Scientist: What is the target?

Colleague: An acyl carrier protein, from a family that carries growing acyl chains between enzymes. The binder is a nanobody, and the site lies mainly along the target's C-terminal helix and tail.

Scientist: The target sequence is MSRTDDQVKQLLVEQFGVPAERIAADQALQELSLDSLALEELRTVAEEHFDIDLETAVIGIRDTVGALVSVIEDAVINSTVAGR

The starting nanobody is QVQLVESGGGSVQAGGSLRLSCAASGNLSSMNILGWFRQAPGKEREGVAALVPKDGTTYYADSVKGRFTVSLDNAKNTVYLQMNSLKPEDTALYYCAARERLAGSTRPGGDYKAYWGQGTQVTVSA

A model of the two together, with the target as the first chain:
């Protein structure tokens, strides 16, 4: 898919111990055993990795991995608008 | 101070292609991120594609994936947007943008200076 897909998968595997074979775009984050605390930790890790601000992003544990990837990509692309 | 000048816009029928260029007065390879944005009448400006000069990583909005390609030519100090399979909904004023992190900034995604071009119109007829 996209390079962002691969990077998010890598973060989930390496930082959160999610088995790689369980990660699919349609998989909800809660189905990967991520609770709200883990999601906030993931938000912080993603902000550092992608050099983005996700404080206003709408993402919850019921959202899919694919939705998370899209939120991250949008944040990277639109970061130059926010810096006006 | 960096100046950005877009070119390559125009009118084309649906299914056609255009290549936008953005020439810069300053070194684009030193920017944190380069981007293409667009704004259609009555809509908010939206990001279309981005490129990170440091490692060449590219990002695309879902609406343009597989159709648009962003690239950087360091020798010409120019960023491009190749637009294929154009649709009427791609009609917009397209802007080139570059962002550099301000000195002393450590916050992810924050504290940067953005440079914008004046825009080039793309019109896609049904």
């Amino acid at each position: 898919m996209s390079r962002t897909d691969d990077q998010v998968k890598q973060l989930l595997v390496e930082q959160f111990g999610v088995p790689a074979e369980r990660i699919a775009a349609d998989q909800a984050l809660q189905e990967l055993s991520l609770d709200s605390l883990a999601l906030e930790e993931l938000r912080t890790v993603a902000e550092e990795h992608f050099d983005i601000d996700l404080e206003t992003a709408v993402i919850g544990i019921r959202d899919t991995v694919g939705a998370l990837v899209s939120v991250i990509e949008d944040a990277v692309i639109n970061s130059t608008v926010a810096g006006r | 101070q960096v100046q950005l000048v877009e070119s390559g816009g125009g009118s084309v029928q649906a299914g056609g292609s255009l290549r936008l260029s953005c020439a810069a007065s300053g070194n684009l390879s030193s920017m944190n991120i380069l981007g293409w944005f667009r704004q259609a009448p009555g809509k908010e400006r939206e990001g279309v594609a981005a490129l990170v000069p440091k490692d060449g990583t590219t990002y695309y909005a879902d609406s343009v994936k597989g159709r648009f390609t962003v690239s950087l030519d360091n020798a010409k100090n120019t960023v491009y947007l190749q637009m294929n399979s154009l649709k009427p909904e791609d009609t917009a004023l397209y802007y080139c943008a570059a962002r550099e992190r301000l000195a002393g900034s450590t916050r992810p995604g924050g504290d940067y200076k953005a440079y914008w071009g004046q825009g080039t119109q793309v019109t896609v007829s049904a």

How should I read the results?

Colleague: Structures and mutation effects all come from predictions, with nothing measured. Numbering runs sequentially along each chain, without an antibody scheme. Each round is compared with the incumbent, the best design so far.

Scientist: Take the binder's glycine 109 to valine, in CDR3. Its backbone hydrogen-bonds to the target's Asp51.

Colleague: That is a large predicted loss, with no reliable binding arrangement. Glycine may permit a backbone turn that branched valine resists.

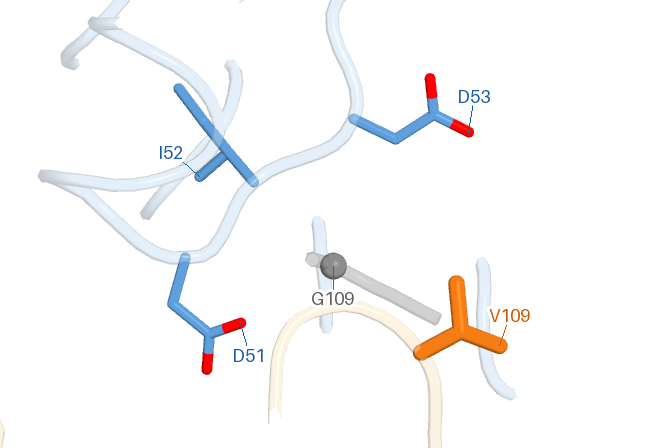
Glycine 109 to valine, overlaid on the earlier complex near Asp51, Ile52 and Asp53, with old side chains gray, new ones orange and target residues blue. The close-ups each come from a single predicted structure, whose polar contacts are dashed; the description keeps to bonds found in a majority of the models.

Scientist: Lysine 54 to alanine, in CDR2? The lysine has no consistent target contact.

Colleague: It is predicted to bind more weakly. Alanine makes no contact either. The binder's Phe37 gains packing against target Ile77, while its Arg99 loses a hydrogen bond to Ser79. Any effect is probably indirect.

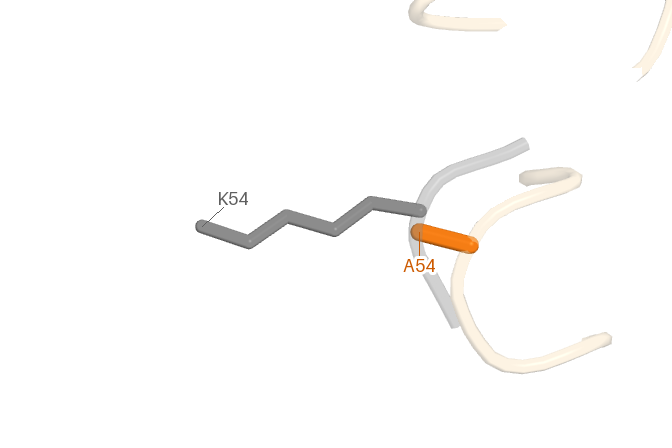
Lysine 54 to alanine, with no target residue close enough to draw.

Scientist: Arginine 101 to asparagine with tyrosine 112 to tryptophan, both in CDR3? The arginine forms a salt bridge with target Asp51, and the tyrosine grazes Ala82.

Colleague: The modelled interaction gets stronger, and both mutations enter the incumbent. Asn101 has no steady contact, but Trp112 rests against target Val81 and Ala82, and the binder's Phe37 picks up Ile77. Binder Gly109 loses its bond to Asp51, and Arg99 loses some contact with Ser79. A broader ring covering the nonpolar tail may outweigh those losses, though neither mutation is tested alone.

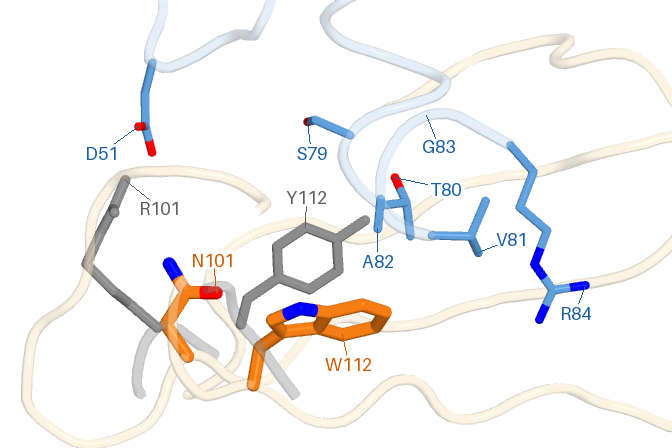
Tyrosine 112 to tryptophan and arginine 101 to asparagine, with target Asp51, Val81 and Ala82.

Scientist: In CDR1, isoleucine 33 to alanine with glycine 35 to glutamine? The isoleucine sits against target Val76 and Thr80, and the glycine just reaches Thr80.

Colleague: The calculation strongly disfavors the pair. Ala33 only brushes target Ser79, while Gln35 hydrogen-bonds to Ser79, Thr80 and nearby backbone. The binder shifts, its Phe37 and Tyr59 leave Ile77, and its Asp62 loses a bond to Ser70. New polar contacts apparently cannot replace the original nonpolar fit.

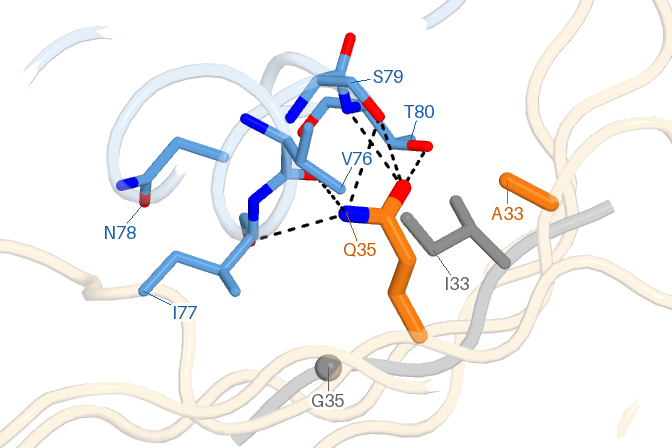
Glycine 35 to glutamine and isoleucine 33 to alanine, beside target Val76 through Thr80.

Scientist: Leucine 34 to lysine, also in CDR1? The leucine has marginal contact with target Thr80.

Colleague: Predicted binding is far weaker, and the model cannot place the binder with confidence. This position usually points into a nanobody's core, so a charge could disturb the fold.

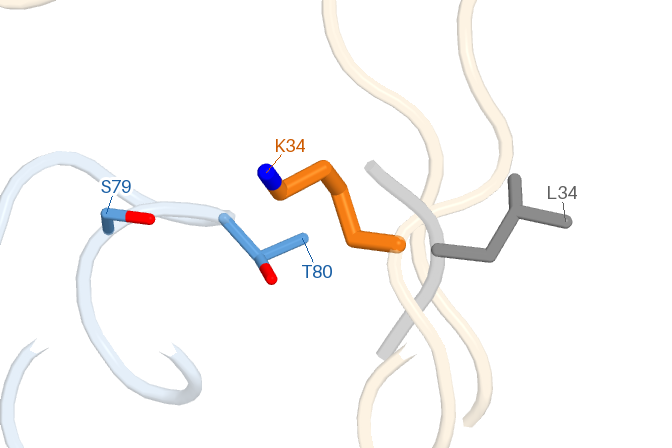
Leucine 34 to lysine, overlaid on the earlier complex near target Ser79 and Thr80.

Scientist: Alanine 97 to tyrosine, at the base of CDR3? The alanine skims target Thr80 and Val81.

Colleague: A large predicted loss follows, with no dependable complex. There is probably too little room for a ring.

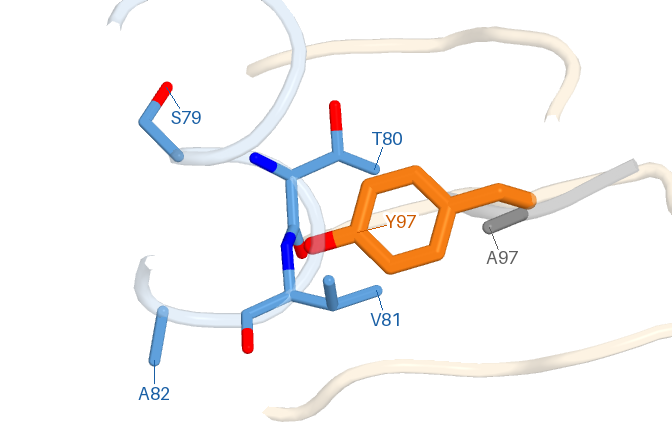
Alanine 97 to tyrosine, overlaid on the earlier complex near target Thr80 and Val81.

Scientist: Aspartate 55 to leucine with threonine 58 to aspartate? Both CDR2 residues lightly touch target Met1.

Colleague: The modelled interaction gets much weaker, and the placement is uncertain. Such faint contacts don't explain it, although moving a charge could alter the loop.

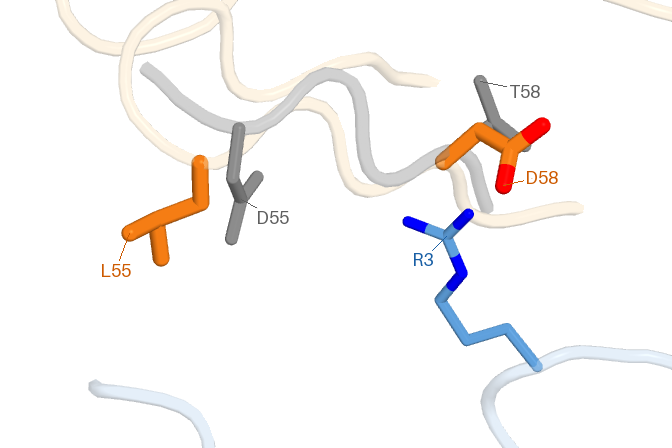
Threonine 58 to aspartate and aspartate 55 to leucine, with target Arg3.

Scientist: Aspartate 55 to tryptophan with tyrosine 59 to valine? The aspartate grazes target Met1, and the CDR2 tyrosine lies across Val76 and Ile77.

Colleague: These are heavily disfavored by the calculation, leaving no trustworthy arrangement. Valine may be too short to cover that patch, but the tryptophan could also contribute.

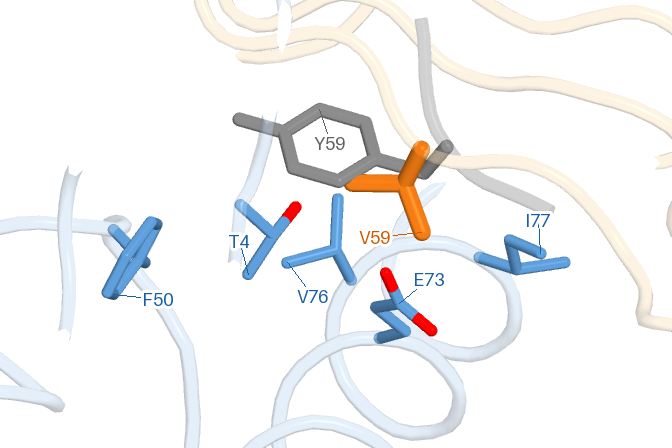
Tyrosine 59 to valine, near target Glu73, Val76 and Ile77.

Scientist: What about aspartate 55 to serine alone, from that same light contact with Met1?

Colleague: It is predicted to bind more weakly. Serine still grazes Met1, so the contacts offer no explanation. Aspartate may help shape the binder's loop.

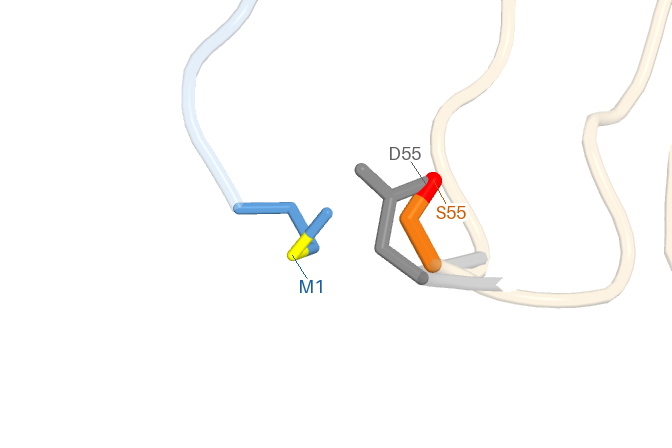
Aspartate 55 to serine, beside target Met1.

Scientist: Arginine 107 to tryptophan, in CDR3? In this incumbent, the arginine only brushes target Asp51.

Colleague: That gives a predicted loss, even though tryptophan presses against Asp51 and hydrogen-bonds to its backbone. This part of the target is acidic, so a positive charge may be worth more than closer packing.

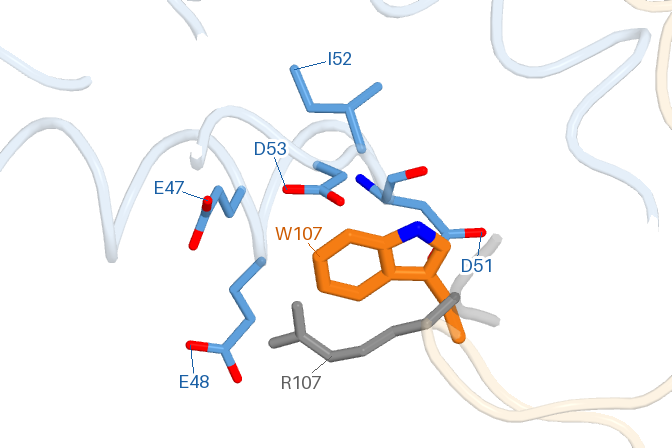
Arginine 107 to tryptophan, near target Glu47, Glu48, Asp51 and Asp53.

Scientist: Isoleucine 33 to valine with tyrosine 59 to lysine? Both originals contact target Val76, with the isoleucine also on Thr80 and the tyrosine on Ile77.

Colleague: Modelled binding weakens sharply, and no convincing complex emerges. Shortening one side chain and charging the other probably spoils the cover over Val76, though their effects cannot be separated.

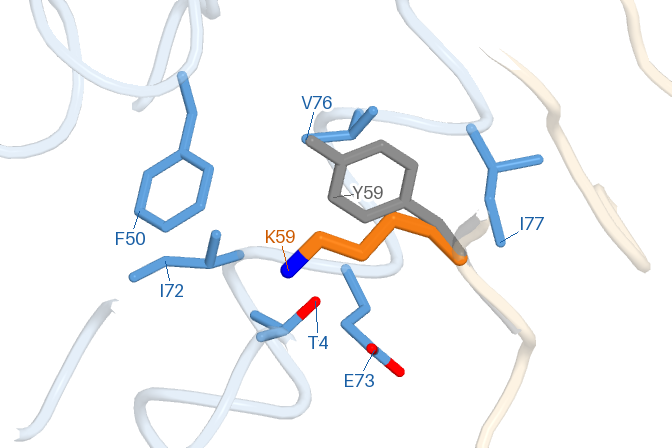
Tyrosine 59 to lysine, overlaid on the earlier complex near target Glu73, Val76 and Ile77.

Scientist: Threonine 57 to leucine, in CDR2? The threonine just reaches target Met1.

Colleague: The calculation disfavors it. Leucine settles against target Ser2, and binder Arg99 gains a salt bridge to Asp51, so the contacts don't account for the result.

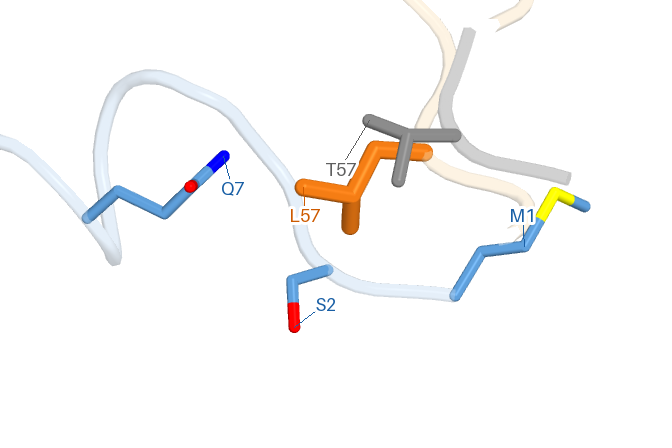
Threonine 57 to leucine, near target Met1, Ser2 and Gln7.

Scientist: Glycine 56 to leucine in CDR2, with alanine 97 to tryptophan? The glycine skims target Met1, and the alanine Thr80 and Val81.

Colleague: The pair is predicted to bind far more weakly, with no reliable placement. Crowding at position 97 would fit the tyrosine result, but losing a loop glycine may matter too.

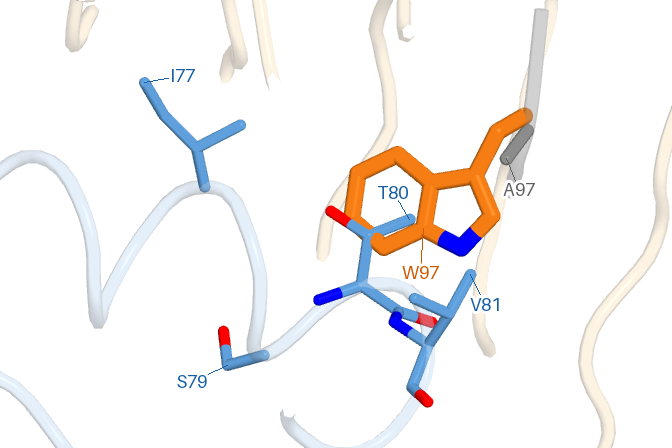
Alanine 97 to tryptophan, overlaid on the earlier complex near target Ile77, Thr80 and Val81.

Scientist: Isoleucine 33 to threonine with arginine 99 to phenylalanine? The isoleucine covers target Val76 and Thr80. The CDR3 arginine leans on Thr80 and hydrogen-bonds to the Ser79 backbone.

Colleague: The predicted loss is large, and the binder's position is unresolved. Threonine offers less nonpolar surface and phenylalanine's ring cannot donate that hydrogen bond, so either could be responsible.

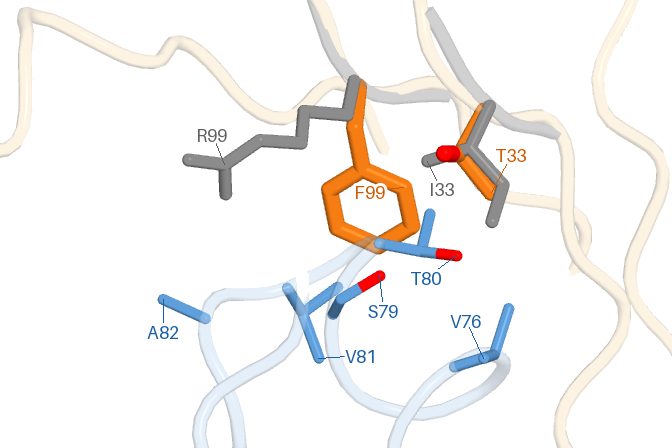
Arginine 99 to phenylalanine and isoleucine 33 to threonine, overlaid on the earlier complex near target Val76, Ser79 and Thr80.

Scientist: Tyrosine 59 to glutamine with arginine 107 to alanine? The tyrosine rests on target Val76 and Ile77, and the arginine grazes Asp51.

Colleague: The modelled interaction becomes far weaker, without a credible arrangement. The pair removes a ring from a nonpolar patch and a positive charge from an acidic one, both plausible costs.

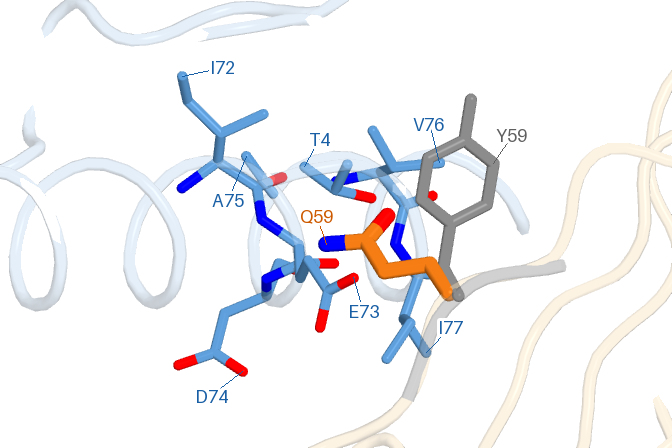
Tyrosine 59 to glutamine, overlaid on the earlier complex near target Glu73, Val76 and Ile77.

Scientist: And tyrosine 59 to histidine alone, at that same Val76 and Ile77 patch?

Colleague: It is strongly disfavored by the calculation. Histidine keeps Val76 and hydrogen-bonds to target Thr4 and Glu73, but loses Ile77. This single mutation suggests that a larger, less polar ring matters more than added hydrogen bonds.

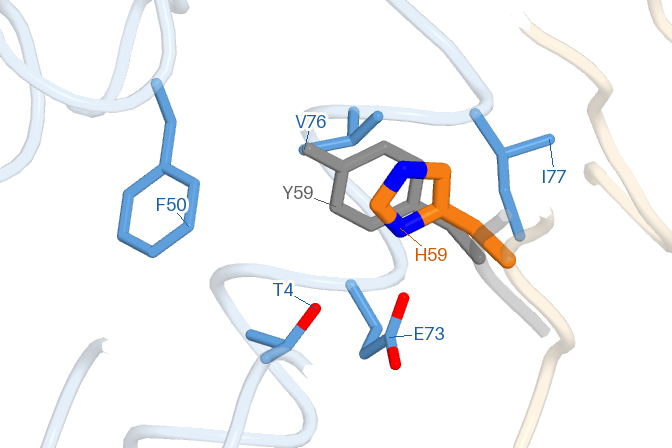
Tyrosine 59 to histidine, near target Thr4, Glu73, Val76 and Ile77.

Scientist: Tyrosine 59 to phenylalanine with arginine 107 to leucine? Again, the tyrosine covers Val76 and Ile77, and the arginine brushes Asp51.

Colleague: This is a predicted loss, though milder than histidine's. Phenylalanine preserves the packing, and leucine meets Asp51. Binder Thr57 gains a hydrogen bond to target Arg3, as does the Tyr60 backbone to Glu73. The missing charge or the missing hydroxyl could be the cost.

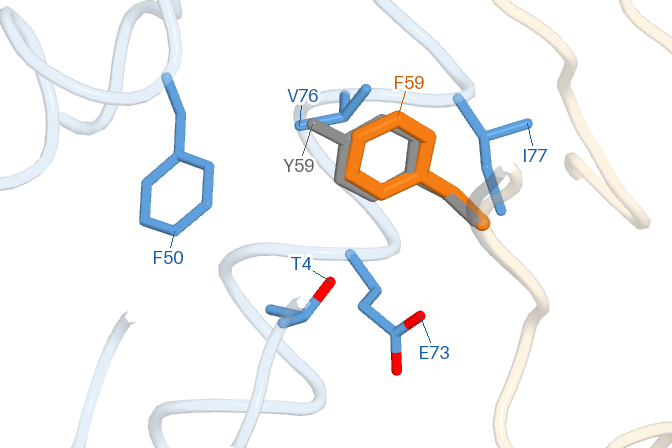
Tyrosine 59 to phenylalanine, near target Glu73, Val76 and Ile77.

Scientist: Aspartate 55 to asparagine with arginine 107 to leucine? The originals lightly touch target Met1 and Asp51, respectively.

Colleague: Predicted binding is weaker. Neither replacement holds a steady contact. Both remove a charge, which may matter, but neither is isolated here.

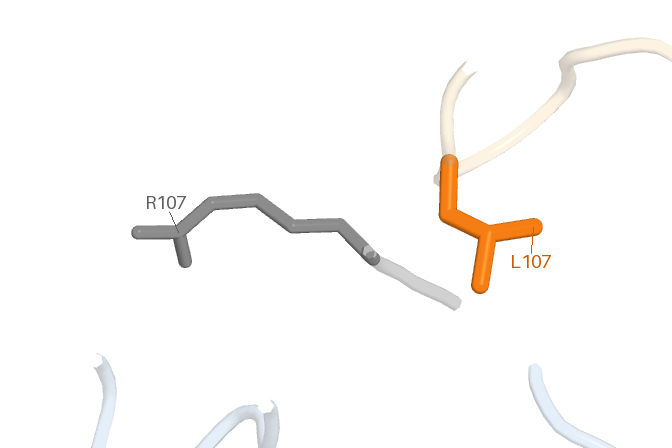
Arginine 107 to leucine, with the earlier binder overlaid on the new complex and no target residue close enough to draw.

Scientist: Proline 108 to leucine, in CDR3? The proline skims target Asp51, Ile52, Ser79 and Ala82.

Colleague: It is predicted to bind more tightly and becomes the incumbent. Leucine only grazes target Asp53, while the binder's Tyr60 backbone gains a hydrogen bond to Glu73. That bond also appears in a disfavored variant, so the contacts explain little. Removing proline's constraint may let the loop settle better.

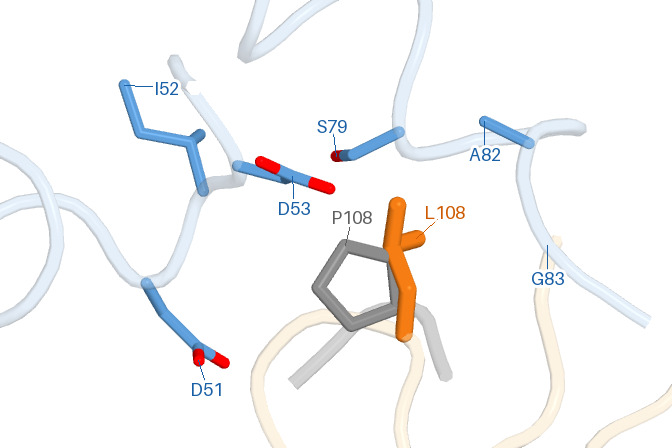
Proline 108 to leucine, near target Asp51, Ile52, Asp53, Ser79 and Ala82.

Scientist: Which design is best overall?

Colleague: The one combining arginine 101 to asparagine, tyrosine 112 to tryptophan and proline 108 to leucine. It is predicted to bind far more tightly than the start, with a confidently modelled interface.

Its sequence is QVQLVESGGGSVQAGGSLRLSCAASGNLSSMNILGWFRQAPGKEREGVAALVPKDGTTYYADSVKGRFTVSLDNAKNTVYLQMNSLKPEDTALYYCAARENLAGSTRLGGDWKAYWGQGTQVTVSA

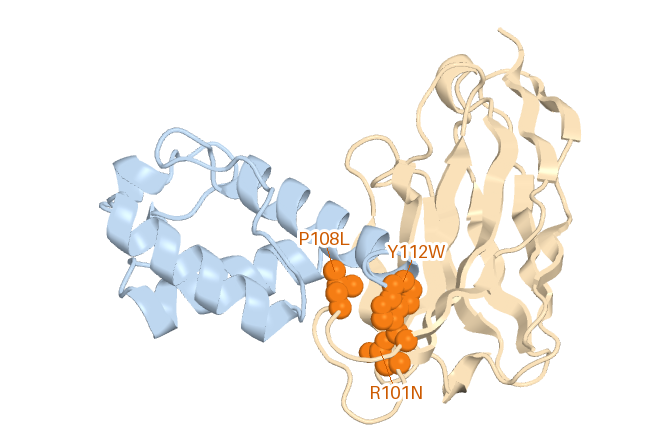
The final complex, with the target pale blue, the binder pale orange and side chains that differ from the start as orange spheres.

Scientist: So what does this target want from a binder?

Colleague: The predictions favor nonpolar cover from target Val76 to Ala82. The binder's Ile33 and Tyr59 cover Val76, with Tyr59 also reaching Ile77, and a large ring looks important at 59. Trp112 covers the tail. Phe37, Ala50, Ala114 and Trp116 complete this surface, although no round tests them.

Around that patch, binder Arg99 hydrogen-bonds to the tail's backbone, and the untested Asp62 and Lys65 pair with target Ser70 and Glu73. The calculations also favor arginine at 107, near the acidic loop, and leucine over proline at 108.

They argue against bulk at binder position 97, charge at 34, valine at 109, and the replacements tried from 54 to 58. Above all, they disfavor trading nonpolar packing on the helix for extra hydrogen bonds.